# Fitting a helical minibinder to transaldolase

This site on transaldolase poses an awkward chemical problem. It is made largely of polar loops, with acidic and basic side chains lying close together among exposed backbone groups. A binder must compete with water for these groups while accommodating both kinds of charge.

Target sequence: MKIKKEIKLFADGLNINEFEDDFGIEIDGYTFNPSLFKKNGAKDYLEYSKKIIEKCKSKPVSLEVFADQEKEMIDQAIILDSLGSNVYVKIPITFTNKEYTIGVISKLVEKNIKLNITAIFTLDQINKILPIVNSTSSILSVFAGRIFDCGIDANKLMSEISVKVKETNCELLWASPRMPYDYINAIKTGSDIITMQGSQIKKLKLFGKSAEEYSLETVKQFYDDAKSSGYKI

Starting binder, 74 residues: DEVQALINHIASTIELIRDLIAELRAADPGTARGRRRRRRLRGAIAQDAGKVPTLLPELPAAARRQRRRRRRRR

In silico complex, binder last:
């Protein structure tokens, strides 16, 4: 069953072989980071980035810097930006010493480099960076799933952030979804984009499935697994 | 090569601008959602258009580097 698209859907951290998978829904863009590159077996960051961009065709692709000093971070951003016109350079909200990357962001905005500001968890962090990026088409990635992991109501926070972001040219991105239903949460709370792992995207096919039908399928799975395992009592 | 990569980057930026203009023309100006989308699309077009002047000056430098390499190999 096809879902009527009400939000942009990005695929997060796809392996090279997953780009041809049938997700049952159109993928509007792609997000990566150094941890996802490592998980996918990338050995050369720049070489792997070039392979990824080729697979993304002309759709937005977010690639993250990993330097921890202002000058080096700007240098990395310029290199990643040069790889393609559809590249959004992901810049973490702070350096590892907790200082904001405002100087980096400001410089890259001056260069018309497309940005995805990432690792955002708080409204205060949004308030800090919005004055710098509000007239740009930057993506603001808030880690809603990790906020939920901390026992905080990410739905409430994302709604508050959405109100501020809607007054700007920026787009709000719901990151680290923990379940397919976060697709619905992102829509209801006003996000412009959600990024989801490929396995979660495939589960969107279950939307609209009869609860009774799924209950029976679950029972059949238990029966089949027990039978094939040879369990006896 | 460096020159061809710059040409490809400029060309693809222009193609993205064309796509954004098509999206802008398709967005409904009669709804609040459509008006926000149109505002954001105009901003995106301006940002990509501003990119082209930063890329054009790189071409002469890249061409000079490419010519020097070719002459050294002869």
């Amino acid at each position: 069953m096809k879902i009527k698209k009400e939000i942009k859907l990005f695929a997060d951290g796809l392996n090279i072989n997953e780009f041809e998978d049938d997700f049952g829904i159109e993928i509007d863009g792609y997000t990566f980071n150094p941890s996802l590159f490592k998980k996918n077996g990338a050995k050369d960051y720049l070489e792997y980035s070039k392979k990824i961009i080729e697979k993304c065709k002309s759709k937005p692709v977010s690639l993250e810097v990993f330097a921890d000093q202002e000058k080096e971070m700007i240098d990395q951003a310029i290199i990643l930006d040069s790889l393609g016109s559809n590249v959004y350079v992901k810049i973490p909200i702070t350096f590892t010493n907790k200082e904001y990357t405002i100087g980096v962001i400001s410089k890259l905005v001056e260069k018309n480099i497309k940005l995805n500001i990432t690792a955002i968890f708080t409204l205060d962090q949004i308030n800090k960076i919005l004055p710098i990026v509000n007239s740009t088409s930057s993506i603001l990635s808030v880690f809603a799933g990790r906020i939920f992991d901390c026992g905080i109501d990410a739905n409430k926070l994302m709604s508050e952030i959405s109100v501020k972001v809607k007054e700007t040219n920026c787009e709000l991105l719901w990151a680290s979804p923990r379940m397919p239903y976060d697709y619905i949460n992102a829509i209801k709370t006003g996000s412009d984009i959600i990024t989801m792992q490929g396995s979660q995207i495939k589960k969107l096919k279950l939307f609209g499935k009869s609860a009774e039908e799924y209950s029976l399928e679950t029972v059949k799975q238990f029966y089949d697994d027990a039978k094939s395992s040879g369990y006896k009592i | 090569d460096e020159v061809q990569a710059l040409i490809n980057h400029i060309a693809s930026t222009i193609e993205l601008i064309r796509d954004l203009i098509a999206e802008l023309r398709a967005a409904d100006p009669g709804t609040a959602r459509g008006r926000r989308r149109r505002r954001r699309l105009r901003g995106a077009i301006a940002q990509d258009a501003g990119k082209v002047p930063t890329l054009l000056p790189e071409l002469p430098a890249a061409a000079r580097r490419q010519r020097r390499r070719r002459r050294r190999r002869r």

All structures here, and all verdicts on binding, are computed rather than measured. Each variant changes the binder and is compared with the working design, the best one so far.

## The second helix and the target's loops

Problem: Does binding get worse or better with R to L at position 40?

Solution: Better, the prediction says. On the binder's second helix, R40 rests against target N169 and E171 and forms a salt bridge with E171, but it also lies near the positive target K8. L40 keeps only the N169 contact. Removing a long, positive side chain from this spot may be worth more than the salt bridge. L40 enters the working design.

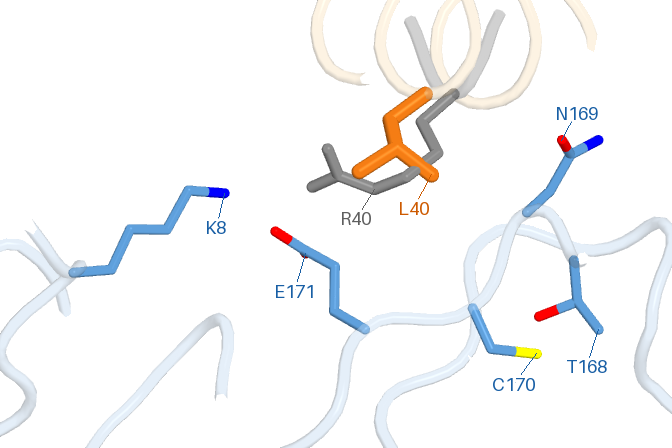
R to L at position 40, with the old side chain gray, the new one orange, and target residues including K8, N169 and E171 blue. These views use one predicted model apiece and draw its polar contacts as dashes; the text goes by what most predictions agree on, which may be fewer bonds.

Problem: How do A to P at position 32 and T to Q at position 54 alter the way the binder recognises the target?

Solution: Predicted recognition improves. Position 32 has no lasting target contact with either residue. T54 only grazes target K111 and N112, whereas the longer Q54 settles against N112. Extra reach may help, but its effect cannot be separated from the proline's. Both changes are kept.

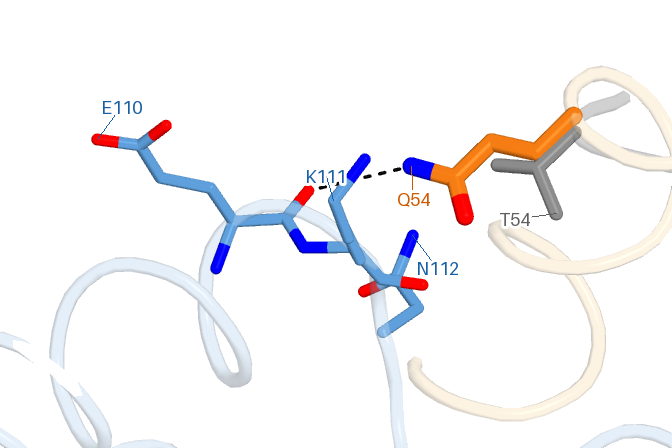
T to Q at position 54, beside target E110, K111 and N112.

## Along both helices

Problem: Does L to I at position 6 strengthen, weaken or preserve binding?

Solution: It preserves it, by the computed estimate. Neither of these similar hydrophobic residues makes steady contact with the target from this first-helix position. L6 stays.

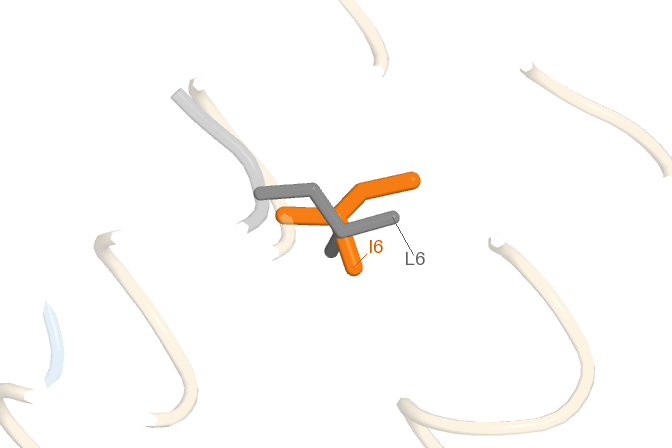
L to I at position 6, with no target residue near enough to draw.

Problem: Is this binder improved by K to I at position 51?

Solution: It appears not; predicted binding worsens greatly. K51 forms a salt bridge with target D81, hydrogen-bonds to the backbone of target K111 and lies against target N112. I51 merely brushes target N112 and K114. The likely cause is that isoleucine has neither the reach nor the charged tip those bonds require. K51 stays.

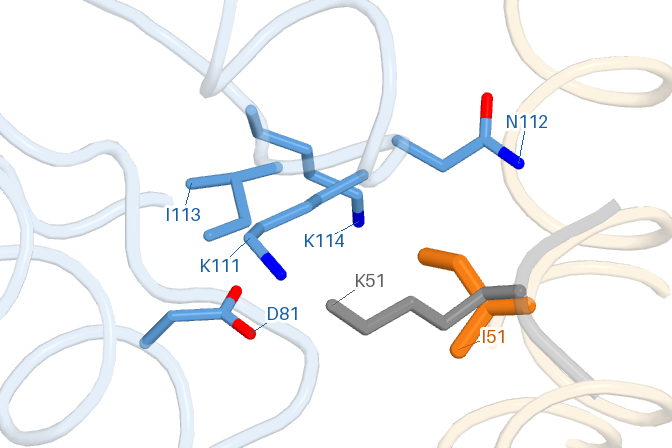
K to I at position 51, with target D81, K111, N112 and K114.

Problem: Does binding get worse or better with L to E at position 20, R to Y at position 33, G to A at position 43 and A to R at position 63?

Solution: Better, according to the prediction. R33 hydrogen-bonds to the backbone of target E6, while Y33 lays its ring along target K5, E6 and I7. G43 scarcely reaches target S137 and N169, but A43, with its added methyl group, rests on N169. Positions 20 and 63 have no steady contact before or after. Elsewhere, binder R36 gains packing against target D192, and binder R37 against target K8 despite their like charges.

Broader packing and alanine's preference for helices are plausible contributors, though no change is isolated. All four carry forward.

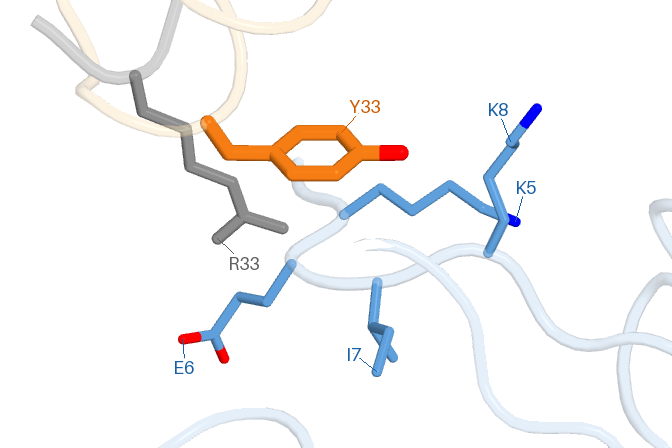
R to Y at position 33 beside target K5, E6, I7 and K8, with the old binder laid onto the new pose.

Problem: How does I to Q at position 7 alter recognition of the target?

Solution: Modelled recognition is essentially unchanged. Neither residue engages the target from this part of the first helix. Binder R36 loses its hydrogen bond to the backbone of target K166, at no evident cost. I7 stays.

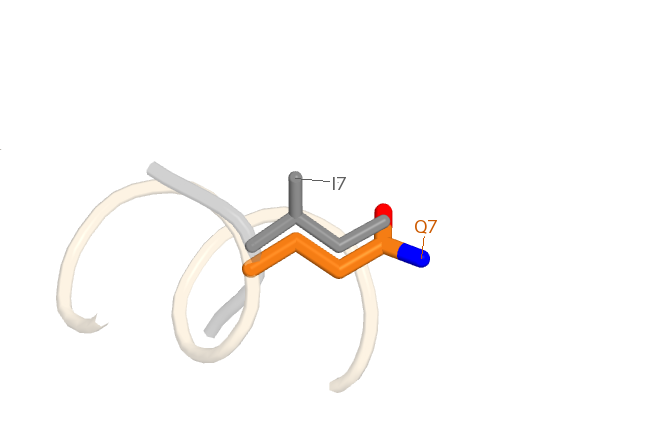
I to Q at position 7, with no target residue in drawing range.

Problem: What is your best estimate of whether R to H at position 72 strengthens, weakens or preserves binding?

Solution: Binding is predicted to be preserved. Near the end of the second helix, neither arginine nor histidine holds a target contact, so the charge probably matters little. R72 stays.

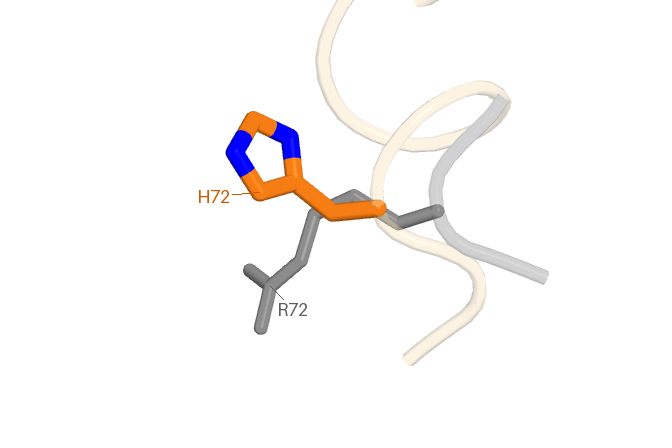
R to H at position 72, with no target residue close enough to show.

## The polar face of the interface

Problem: Is this binder improved by L to Q at position 16, R to N at position 36, L to N at position 40 and K to D at position 51?

Solution: It appears not; predicted binding is far worse. In the working design, L16 rests on target S85, and L40 on target N169 and E171. R36 forms a salt bridge with target D192 and hydrogen-bonds to the target backbone at K166 and C170, while K51 pairs with target D81.

The variant cannot be placed reliably on the target, so its contacts are unknown. Removing two salt bridges and putting an acid opposite target D81 could explain the decline, but no single change can be blamed. None is kept.

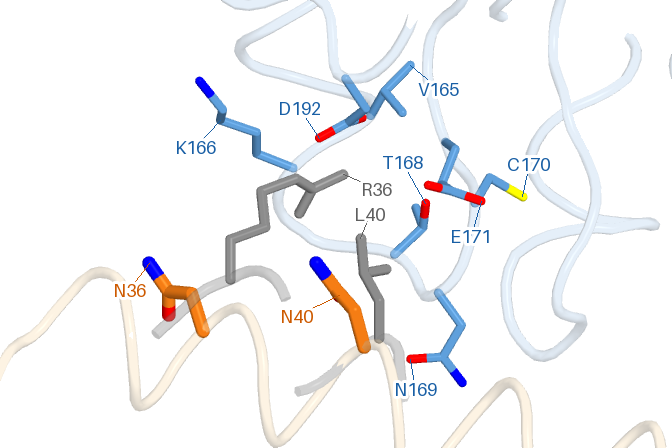
L to N at position 40 and R to N at position 36 near target K166, N169, E171 and D192, with the variant laid onto the earlier design's pose.

Problem: Can you tell whether binding gets worse or better with Q to E at position 47?

Solution: Much worse, by prediction. Q47 hydrogen-bonds to target N112 and to the backbone of target S137. E47 keeps the latter bond, adds another to S137 and lies against target T136 and S137, but the N112 bonds vanish. So does the backbone hydrogen bond between binder A44 and target S137.

Glutamine's amide both donates and accepts hydrogen bonds, whereas glutamate's carboxylate only accepts and is costlier to remove from water. That difference probably upsets this network. Q47 stays.

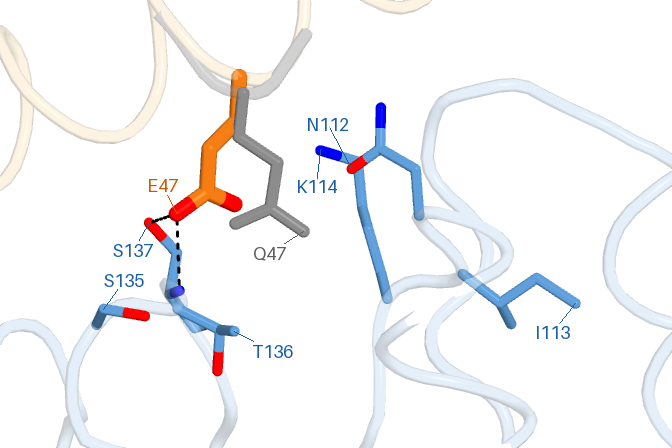
Q to E at position 47, with target N112, K114, T136 and S137.

## The two ends of the second helix

Problem: How does Y to F at position 33 alter the way the binder recognises the target?

Solution: Predicted recognition worsens. Y33 spans target K5, E6 and I7, while F33 touches only E6. The side chains differ by a single hydroxyl, which may help seat the ring along this largely polar stretch, although no hydrogen bond from it is evident. Y33 stays.

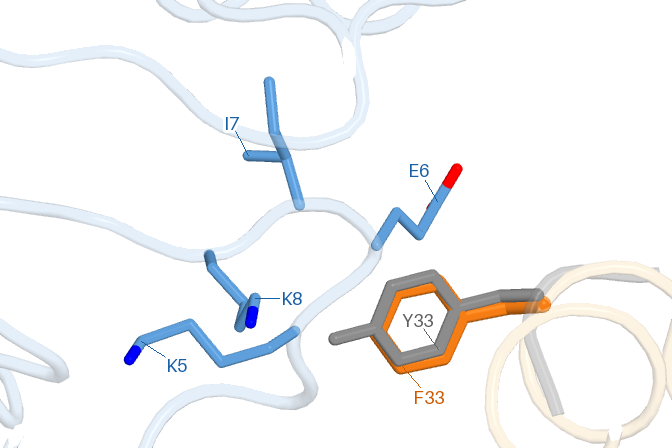
Y to F at position 33, beside target K5, E6, I7 and K8.

Problem: Would you expect R to Q at position 74 to strengthen, weaken or preserve binding?

Solution: It is expected to preserve it. The binder's last residue, just beyond the helix, has no stable target contact in either form. The bond from binder R36 to the backbone of target K166 again disappears, suggesting that it is dispensable. R74 stays.

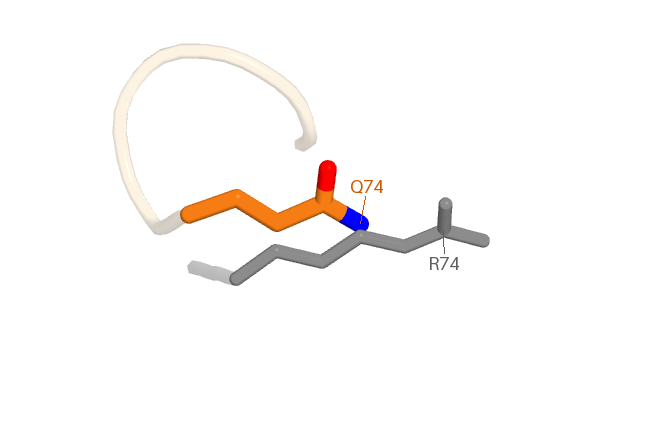
R to Q at position 74, with no target residue near enough to draw.

Problem: Is this binder improved by R to A at position 68 and R to G at position 71?

Solution: It appears not; predicted binding is about the same. Neither position holds on to the target before or after, so these two positive charges seem to contribute little. Neither change is kept.

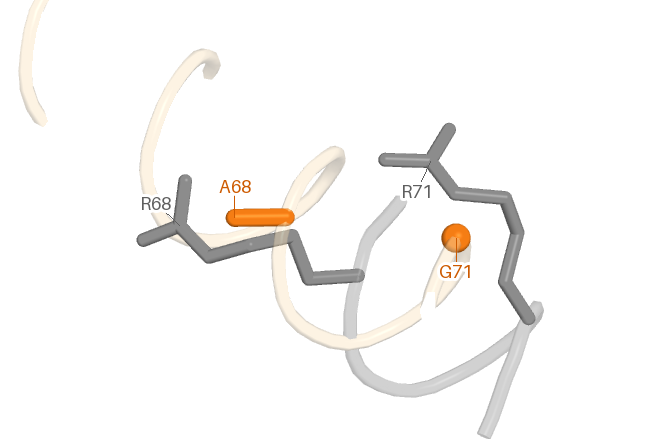
R to A at position 68 and R to G at position 71, with no target residue in drawing range.

## The loop contacts and the binder's tail

Problem: Does binding get worse or better with L to R at position 40?

Solution: Worse, the prediction says. L40 now rests on target N169 and E171. The restored arginine keeps the N169 contact, hydrogen-bonds to the backbone of target C170 and forms a salt bridge with target D192. However, binder Y33 loses its packing on target K5, E6 and I7. A long, positive side chain again seems hard to accommodate, with its new bonds apparently coming at a neighbour's expense. L40 stays.

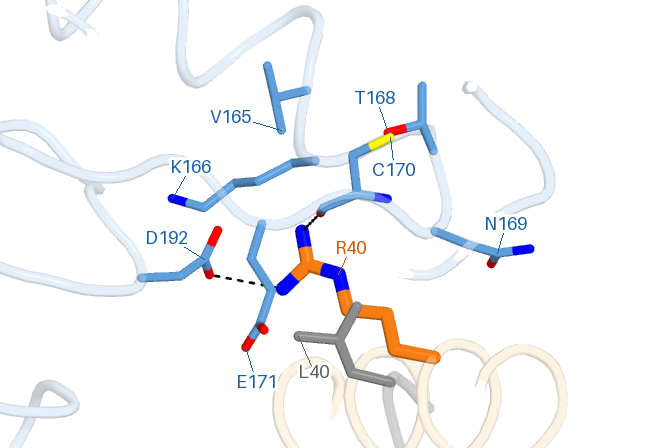
L to R at position 40, with target N169, C170, E171 and D192.

Problem: How do R to G at position 71 and R to H at position 72 alter recognition?

Solution: Computed recognition is much the same. Old and new residues alike lack steady target contacts, in keeping with the other variants in this tail. Both arginines stay.

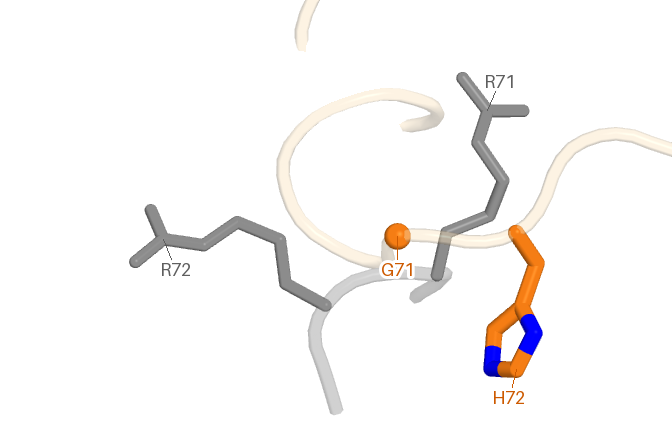
R to G at position 71 and R to H at position 72, with no target residue close enough to show.

Problem: Do S to G at position 12 and L to S at position 40 strengthen, weaken or preserve binding?

Solution: They preserve it, by the computed estimate. G12 keeps the backbone hydrogen bond to target S85 but loses serine's side-chain bond. S40 touches target E171 but no longer N169. Binder H9 shifts from target G84 and S85 toward D81, and binder R36 loses packing on target D192. Meanwhile, binder E20 gains a salt bridge with target K114, and binder R39 meets target T168.

These gains may offset the losses. The result also suggests that avoiding arginine at position 40 matters more than being hydrophobic there. Neither change is kept.

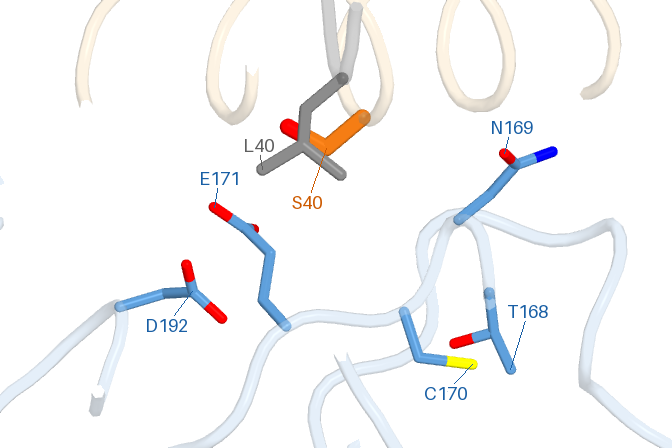
L to S at position 40, with target T168, N169, E171 and D192.

## The whole interface

The best design overall carries E20, P32, Y33, L40, A43, Q54 and R63, and is predicted to bind far better than the starting binder.

Final sequence: DEVQALINHIASTIELIRDEIAELRAADPGTPYGRRRRRLLRAAIAQDAGKVPQLLPELPAARRRQRRRRRRRR

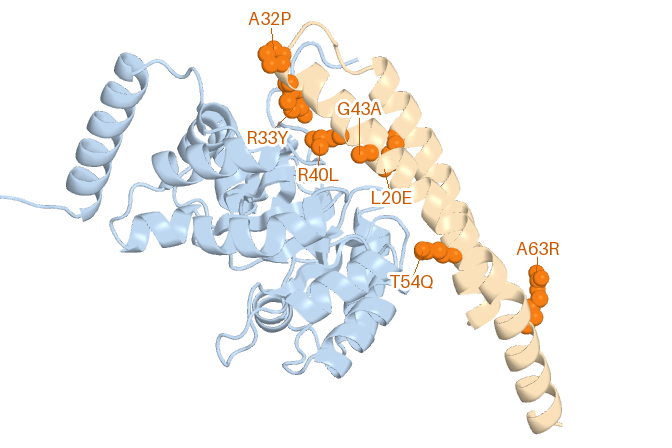
The final complex, with the target pale blue, the binder pale orange and side chains that differ from the start as orange spheres.

The predictions favor a second helix with closely matched polar groups. Single changes give the clearest support for a long, positive lysine at position 51 facing target D81, a neutral glutamine at 47 between target N112 and S137, and a tyrosine at 33 along target K5 to I7. Binder R36 and D48 add modelled salt bridges to target D192 and K114 respectively, though neither is tested alone.

Around these, the favored design places uncharged L40 and A43 against target N169, and Q54 against target N112. Binder H9, S12 and L16 meet the target's S85 loop from the first helix. Positions 6 and 7 and the tail tolerate the changes tried.

The predictions argue against arginine at position 40, phenylalanine at 33, glutamate at 47 and loss of the positive charge at 51. They favor judging each new bond together with whatever neighbouring contacts it displaces.